# Fitting a nanobody to a bacterial tyrosine phosphatase

The nanobody covers a largely helical patch, bordered by strands and loops, on a tyrosine-protein phosphatase from Enterobacterales. All structures and outcomes here come from computational prediction and have not been measured.

Target sequence: MINCRRVKCGNVSFFRTSLSYSSGKAFPTTLDVLVDFRGRTAAEALFPFAKNIVHMPMDTVGESYRRSLNPTIGELVEFYIEIVDKHRVEFSKLFGIVASTPVVGFGCYFGKDRTGIASYLLARKFNATIDNIILDYTRSEYELRKNIDLFSAHWLKRNISKENYMRRLICPTQAIQSLDHYLAQRYGGIDYYLDKQLIV

Starting nanobody: QVQLQESGGGLVQAGGSLRLSCAVSGISFVGPYMYWYRQAPGKQRELVAIIKIDGGTAYADSAKGRFTISRDNTKNTVYLQMDNLKPEDTAVYYCNAIEKYREYWGQGTQVTVSS

Predicted starting complex, target first:
């Protein structure tokens, strides 16, 4: 699996992964539940490593970022802000699943944005430091770039250069830092967002 | 086997109200979370409301202030009270639960809001 890893936070752990190239790829363990953040137009995929799949689309936001040929960090942060503002009930359901499921994983197309935000929120709920969360988030860029040639059909079909496509795979520290700052200004901080805006 | 059965849908004029019910069987009704979803024509199914066993609730922005989720554990039933209905609320409404890591869905109940 691409961009696939276990995240450990105190007494809780979960898997995060890309779901874009799951066919014929091994997963480190059998999942009791896989949560899929991709939209309804994502191909129905068989995940033989998951006993149960919960579809939880988070694809109604980020139009500006997704349409940009050369997206900026600012556009990426706006996309992340839209996710945390619009998908609070989905994150609440995710937290419920993680709390009641021994072996859980989740992912989106790349496993970096929707998956990265879900990982950020969960890891913070279970007392991970912001520095460790950012370190894990930035690892996604390395994992995706290492496997860039697997995405060649995707950028060729979209008529985008490999160079411009690779700019979509960035995971800058500023993205999580700016989102964390936004949660401080808008909601009184991530801990207050978790306690008052989500139901866990 | 867990079974979810929705009822209470129908045709209502804009500004009207409906109360949906979801009867739960096949378990002792001790699941920590129950959900209401809806699916409008040509759209993806969307999460509308959550209720915990202890009575805690959460709502999507489109439902806040108009919809109320509740549960009666003695009747193994979850409710969705929908007030000030709008044509945009027209959808099939689904009850949803997770039990022993499996996701269960009802067959759905149609809500149609006329202008």
């Amino acid at each position: 699996m691409i961009n696939c890893r276990r995240v450990k936070c105190g007494n809780v752990s979960f898997f995060r992964t890309s779901l874009s190239y799951s066919s014929g790829k091994a997963f480190p363990t059998t999942l009791d539940v896989l949560v899929d953040f991709r939209g309804r137009t994502a191909a129905e995929a068989l995940f033989p490593f998951a006993k149960n799949i919960v579809h939880m689309p988070m694809d109604t936001v980020g139009e500006s970022y997704r349409r940009s040929l050369n997206p900026t960090i600012g556009e990426l942060v706006e996309f992340y802000i839209e996710i945390v503002d619009k998908h609070r009930v989905e994150f609440s359901k995710l937290f419920g699943i993680v709390a009641s499921t021994p072996v859980v994983g989740f992912g989106c197309y790349f496993g970096k944005d929707r998956t990265g935000i879900a990982s950020y929120l969960l890891a913070r709920k279970f007392n991970a430091t912001i520095d460790n969360i950012i370190l894990d988030y930035t690892r996604s860029e390395y994992e995706l770039r290492k496997n860039i040639d697997l995405f060649s059909a995707h950028w060729l079909k979209r008529n985008i250069s490999k160079e411009n496509y690779m700019r979509r795979l960035i995971c800058p520290t500023q993205a999580i830092q700016s989102l964390d700052h936004y949660l401080a200004q808008r909601y009184g901080g991530i801990d207050y967002y978790l306690d008052k805006q989500l139901i866990v | 086997q867990v079974q979810l059965q929705e009822s209470g849908g129908g045709l209502v004029q804009a500004g009207g109200s409906l109360r949906l019910s979801c009867a739960v069987s096949g378990i002792s009704f001790v699941g920590p979370y129950m959900y209401w979803y809806r699916q409008a024509p040509g759209k993806q199914r969307e999460l509308v409301a959550i209720i915990k066993i202890d009575g805690g609730t959460a709502y999507a922005d489109s439902a806040k202030g108009r919809f109320t989720i509740s549960r009666d554990n003695t009747k193994n039933t979850v409710y969705l009270q929908m007030d000030n209905l709008k044509p945009e609320d027209t959808a099939v409404y689904y009850c949803n639960a997770i039990e022993k890591y499996r996701e269960y869905w009802g067959q759905g109940t149609q809500v149609t809001v006329s202008s």

Residues are numbered sequentially along each chain, without an antibody numbering scheme. Mutations always belong to the binder, and the starting nanobody is the first running best.

## 1. Y101N + R102P + E103Q

Should I expect Y101N + R102P + E103Q to boost binding?

No, expect a steep decline. In the binder's CDR3, Tyr101 lies against target Asp32, Thr101 and Pro102, Arg102 meets target Asn52, and Glu103 forms a salt bridge with target Lys93. The mutant cannot be placed reliably. Losing the charge or constraining the loop with proline could each contribute.

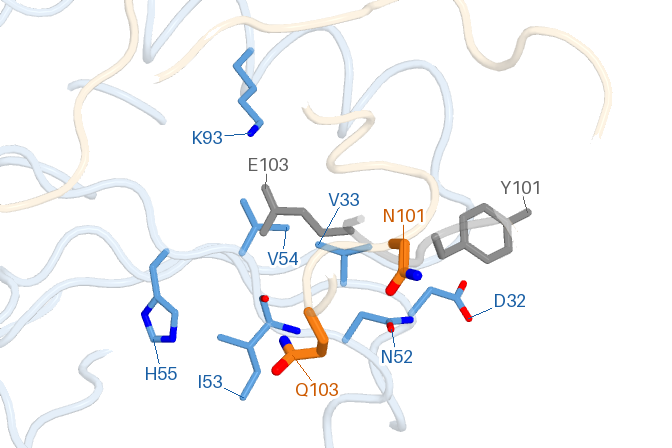
E103Q and Y101N overlaid on the earlier pose near target Asp32 and Lys93, with old side chains gray, new ones orange and target residues blue. The close-ups each come from a single predicted structure, whose polar contacts are dashed; the discussion ignores those that don't recur across predictions.

## 2. Y101L

Does Y101L impair binding to the target?

Yes, predicted binding is impaired. Leucine keeps tyrosine's contacts with target Asp32, Thr101 and Pro102, and the backbone hydrogen bond to target Asn52, so the contacts leave the decline unexplained.

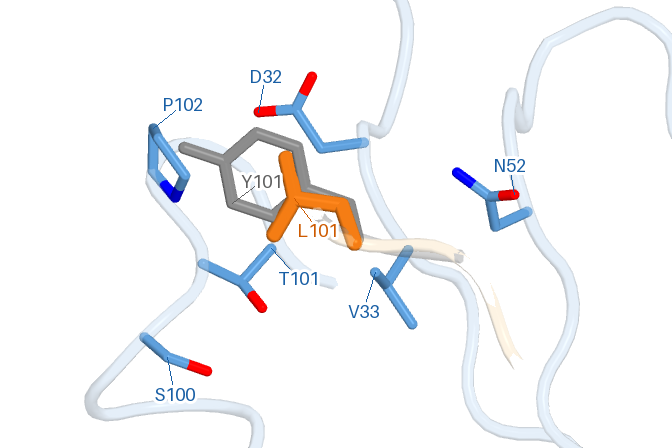
Y101L beside target Asp32, Thr101 and Pro102.

## 3. Y59F + R102K

Does Y59F + R102K render the binder less effective?

No, it is predicted to be more effective, and becomes the running best. Binder residue 59 in CDR2 still only grazes target Val89, and lysine meets target Asn52 as arginine does. Neither conservative change offers a clear reason for the gain.

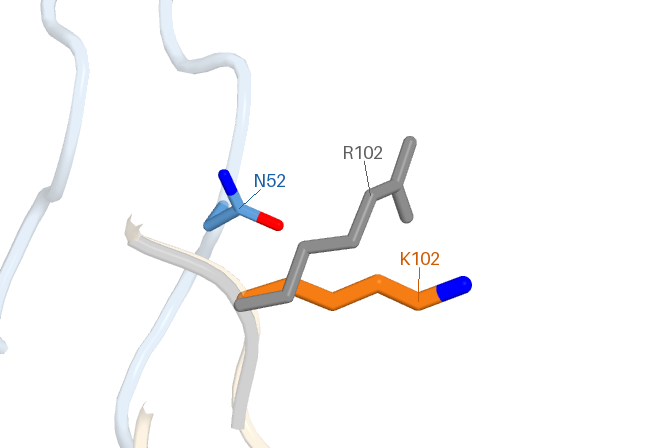
R102K beside target Asn52.

## 4. I50A

Should I expect I50A to strengthen binding?

No, expect little change, so the running best stands. The binder's Ile50 in CDR2 rests against target Val89, Ser92 and Ile199, whereas alanine only brushes the valine and isoleucine. Contacts elsewhere come and go, and new ones, such as binder Tyr33 with target Ile199, may compensate.

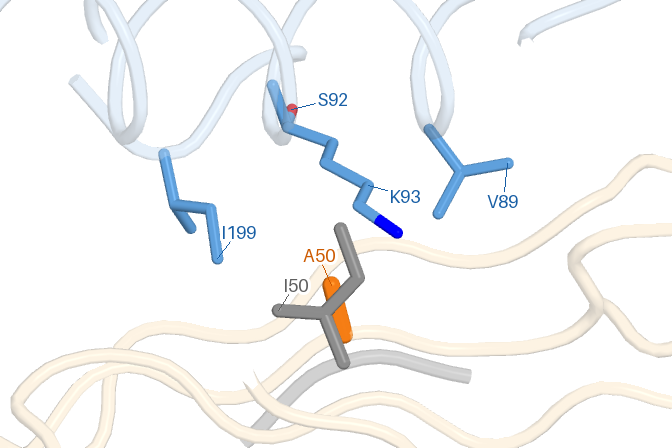
I50A among target Val89, Ser92, Lys93 and Ile199.

## 5. I98V

Does I98V impair binding?

Yes, modelled binding is weaker. This CDR3 position touches target Ile97 with either side chain, but valine is one carbon smaller and may fill the hydrophobic space less well. The binder's Gln44 also loses contact with target Pro57.

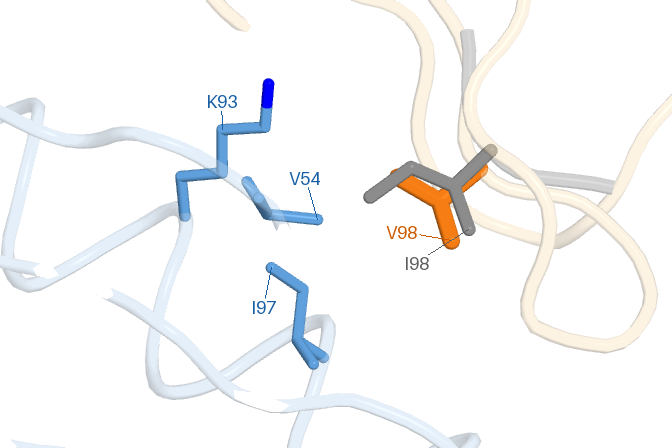
I98V near target Val54, Lys93 and Ile97.

## 6. F59Y + K102R + E103I

Does F59Y + K102R + E103I make the binder less effective?

Yes, far less effective in the prediction, with no dependable pose. Two mutations simply restore starting residues, which casts suspicion on E103I. The binder's Glu103 touches target Val54 and pairs with target Lys93, a charge pairing that isoleucine cannot supply.

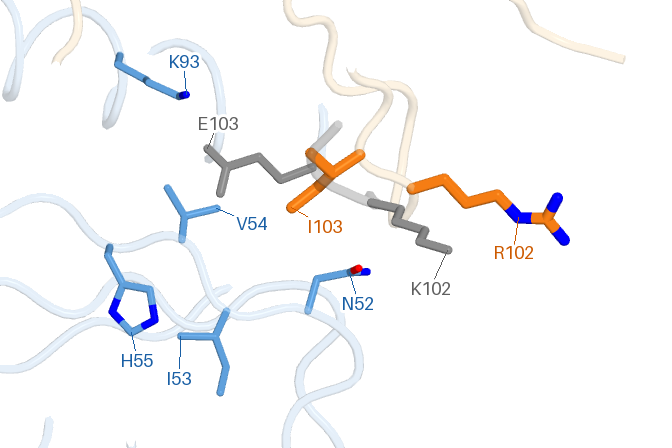
E103I and K102R near target Asn52, Val54 and Lys93.

## 7. Y35T + G56K

Should I expect a boost from Y35T + G56K?

No, expect a large drop in binding. In CDR1, threonine still touches target Lys93 but offers much less surface than the tyrosine ring. In CDR2, lysine settles against target Ile199, which glycine hardly reaches. Either the lost ring or the lost glycine flexibility could be costly.

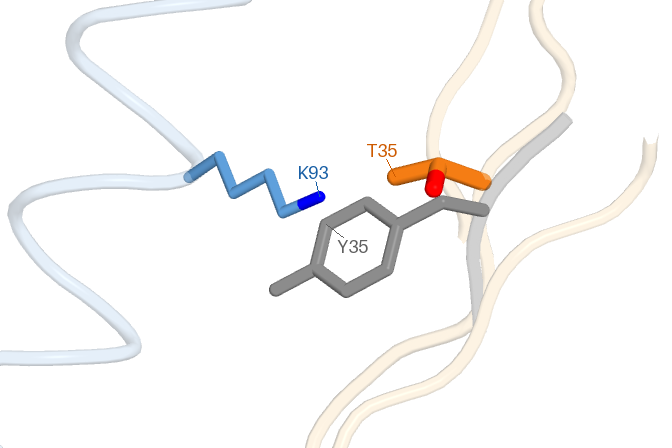
Y35T beside target Lys93.

## 8. G56T + Y101I

Does G56T + Y101I impair binding?

No, predicted binding is left about intact, and the running best stays. The binder's Thr56 makes fuller contact with target Ile199 than glycine does. Its Ile101 keeps target Asp32 but trades target Thr101 and Pro102 for Lys51. Gains and losses may cancel.

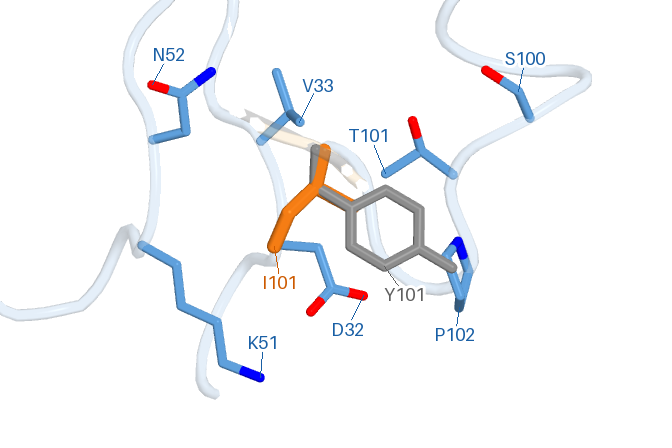
Y101I near target Asp32, Lys51 and Pro102.

## 9. Y35E + A58F

Does Y35E + A58F render the binder less effective?

Yes, it is computed to be far less effective, and its placement is uncertain. Glutamate might attract target Lys93, but it removes the ring that lies against that residue. Phenylalanine may also crowd the spot where the small CDR2 alanine meets target Ile199.

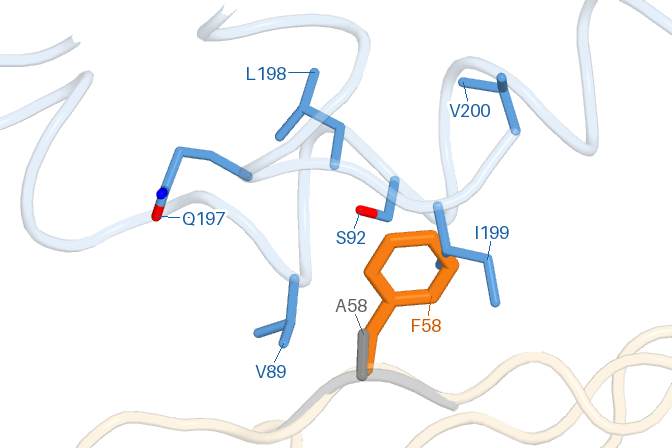
A58F overlaid on the earlier pose near target Val89 and Ile199.

## 10. I98L

Should I expect I98L to boost binding?

Yes, a boost is predicted, and Leu98 joins the running best. Like isoleucine, it sits against target Ile97. Since the smaller valine fares worse, a plausible reading is that this site needs the bulk and prefers leucine's branching, farther from the backbone.

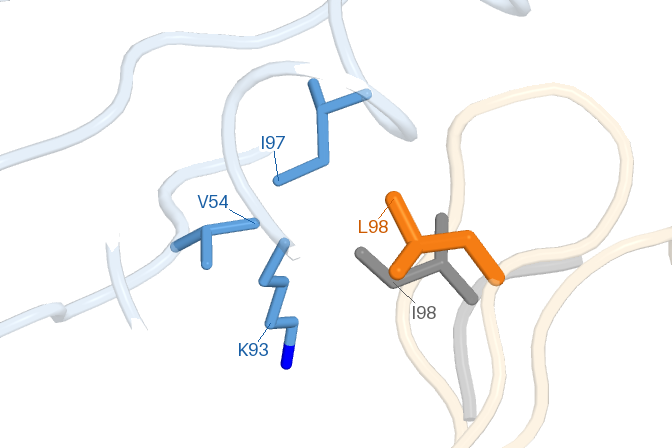
I98L near target Val54, Lys93 and Ile97.

## 11. K100R + Y101K

Does K100R + Y101K impair binding?

Yes, binding is expected to suffer. Binder position 100 has no lasting target contact with either residue. The binder's Lys101 gains a salt bridge to target Asp32 but gives up target Thr101, and its Gln44 loses a hydrogen bond to the backbone of target Arg40. A new charge pair does not guarantee a net gain.

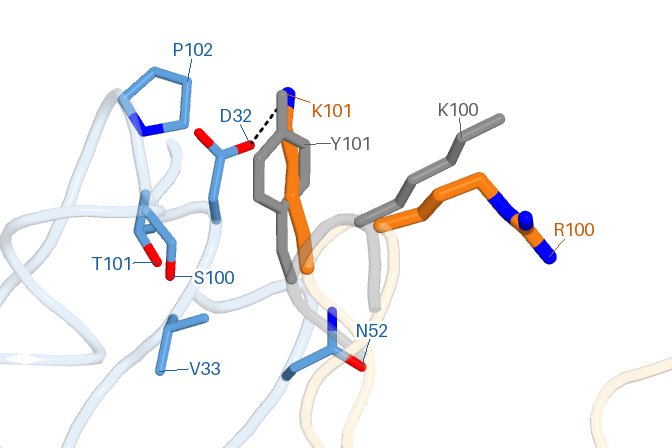
Y101K and K100R with target Asp32, Thr101 and Pro102.

## 12. G31P + G56S + Y101K

Does G31P + G56S + Y101K leave the binder less effective?

No, it is modelled as more effective, and all three mutations carry forward. The binder's Lys101 again pairs with target Asp32, though it sits near the like-charged target Lys51. Pro31 in CDR1 makes no stable contact, and binder Ser56, like glycine, only skims target Ile199. Because Y101K also appears in a losing design, its companions probably matter, perhaps by stiffening loops as they replace glycines.

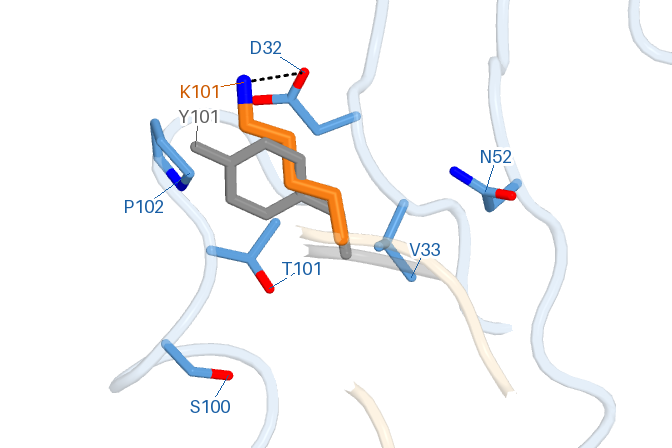
Y101K near target Asp32, Asn52 and Pro102.

## 13. Y33F + S56G

Should I expect Y33F + S56G to improve binding?

No, expect a decline. The CDR1 ring stays against target Gly96 without its hydroxyl, and binder position 56 still grazes target Ile199, although binder Ile50 loses that contact. The missing hydroxyl or the restored flexibility could be responsible.

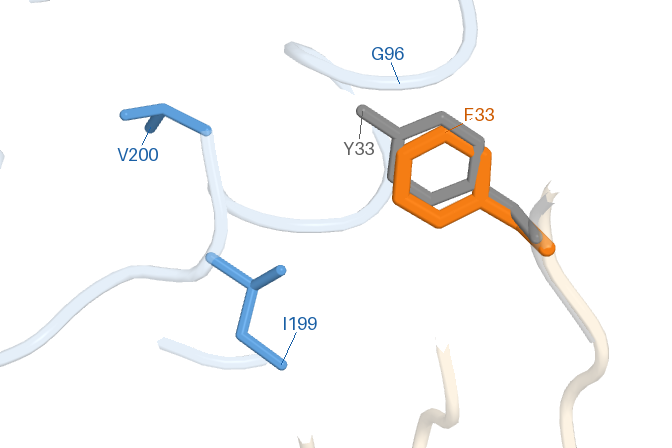
Y33F near target Gly96, Ile199 and Val200.

## 14. K52Y

Does K52Y impair binding?

Yes, predicted binding is severely impaired. Lys52 in CDR2 lies along target Ile199 and donates a hydrogen bond to the backbone of target Val200. With tyrosine no trustworthy pose emerges, probably because a rigid ring cannot reproduce that slender reach.

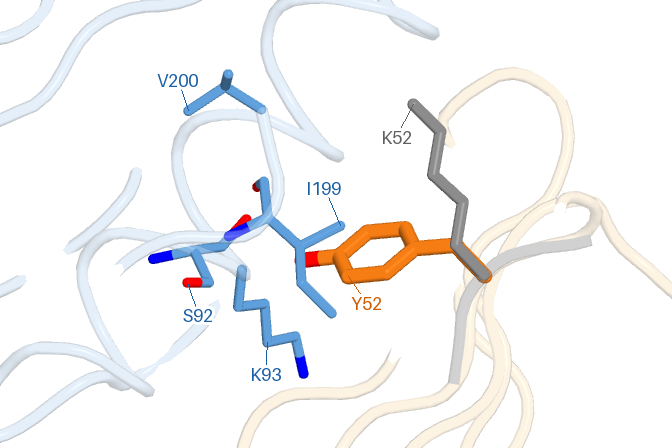
K52Y overlaid on the earlier pose near target Ile199 and Val200.

## 15. Y35Q

Does Y35Q render the binder less effective?

Yes, much less effective by prediction, with no settled pose. This mutation isolates the binder's Tyr35. Its broad ring probably supports the side chain of target Lys93 in a way that flexible, polar glutamine cannot.

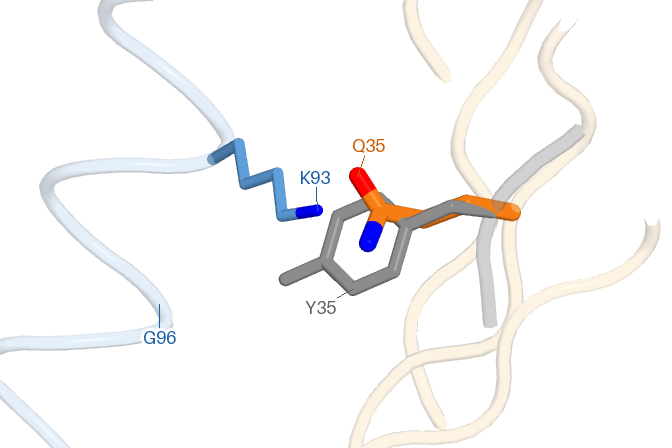
Y35Q overlaid on the earlier pose near target Lys93 and Gly96.

## 16. Y35A + T57K

Should I expect Y35A + T57K to boost binding?

No, expect a sharp decline, and the mutant has no reliable placement. Thr57 in CDR2 hardly reaches target Ile199, while alanine removes the ring next to target Lys93. The other replacements of binder Tyr35 make that loss the likelier cause, though T57K may contribute.

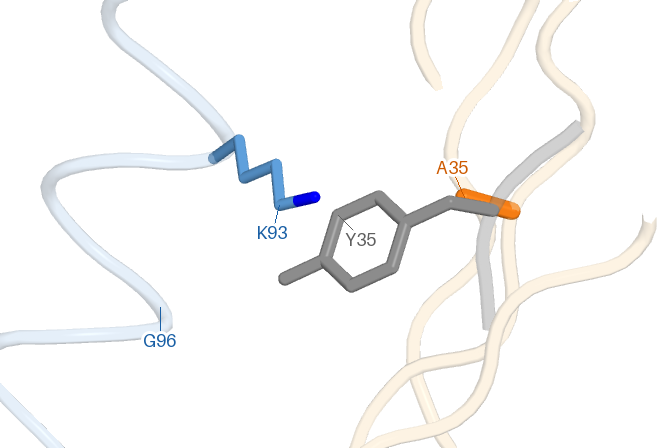
Y35A overlaid on the earlier pose near target Lys93 and Gly96.

## 17. V30L + E99Y

Does V30L + E99Y impair binding?

No, it improves predicted binding, and both mutations are kept. Neither position 30 in CDR1 nor position 99 in CDR3 holds a steady target contact before or after. The contacts do not explain the gain, which might come from loop shape.

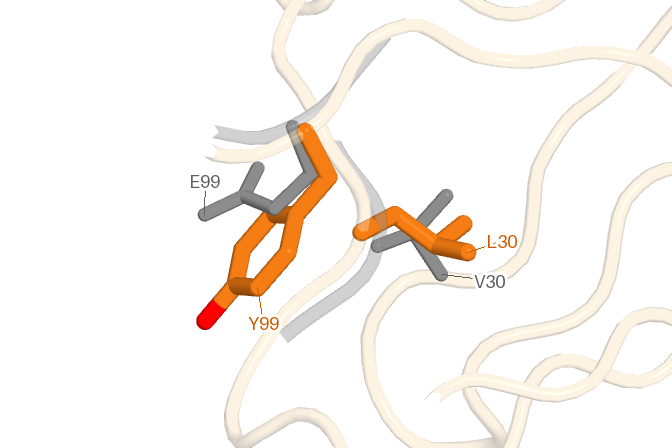
V30L and E99Y, with no target residue close enough to draw.

## What does this target want from a binder?

The best design overall is design 17, predicted to bind far better than the start. It carries V30L + G31P + G56S + Y59F + I98L + E99Y + Y101K + R102K.

Final sequence: QVQLQESGGGLVQAGGSLRLSCAVSGISFLPPYMYWYRQAPGKQRELVAIIKIDGSTAFADSAKGRFTISRDNTKNTVYLQMDNLKPEDTAVYYCNALYKKKEYWGQGTQVTVSS

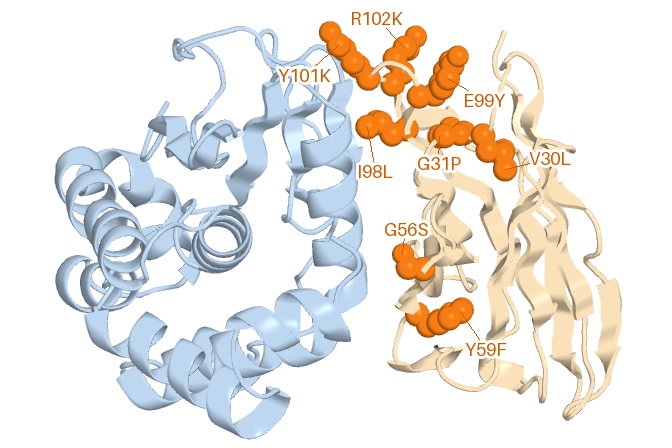
The final complex, with the target pale blue, the binder pale orange and side chains that differ from the start as orange spheres.

The predictions favor a binder that surrounds target Lys93 with an aromatic Tyr35, an acidic Glu103 and hydrogen bonds from Tyr37 and Asn96. They also favor leucine at binder position 98 against target Ile97, and a slender lysine at 52 reaching the backbone of target Val200.

Binder position 50 tolerates alanine, while results at 101 vary with the side chain and accompanying mutations. Loop positions outside the interface are worth exploring. The predictions argue against replacing the binder's Tyr35, putting tyrosine at 52 or shrinking residue 98 and, less directly, against removing the charge at 103.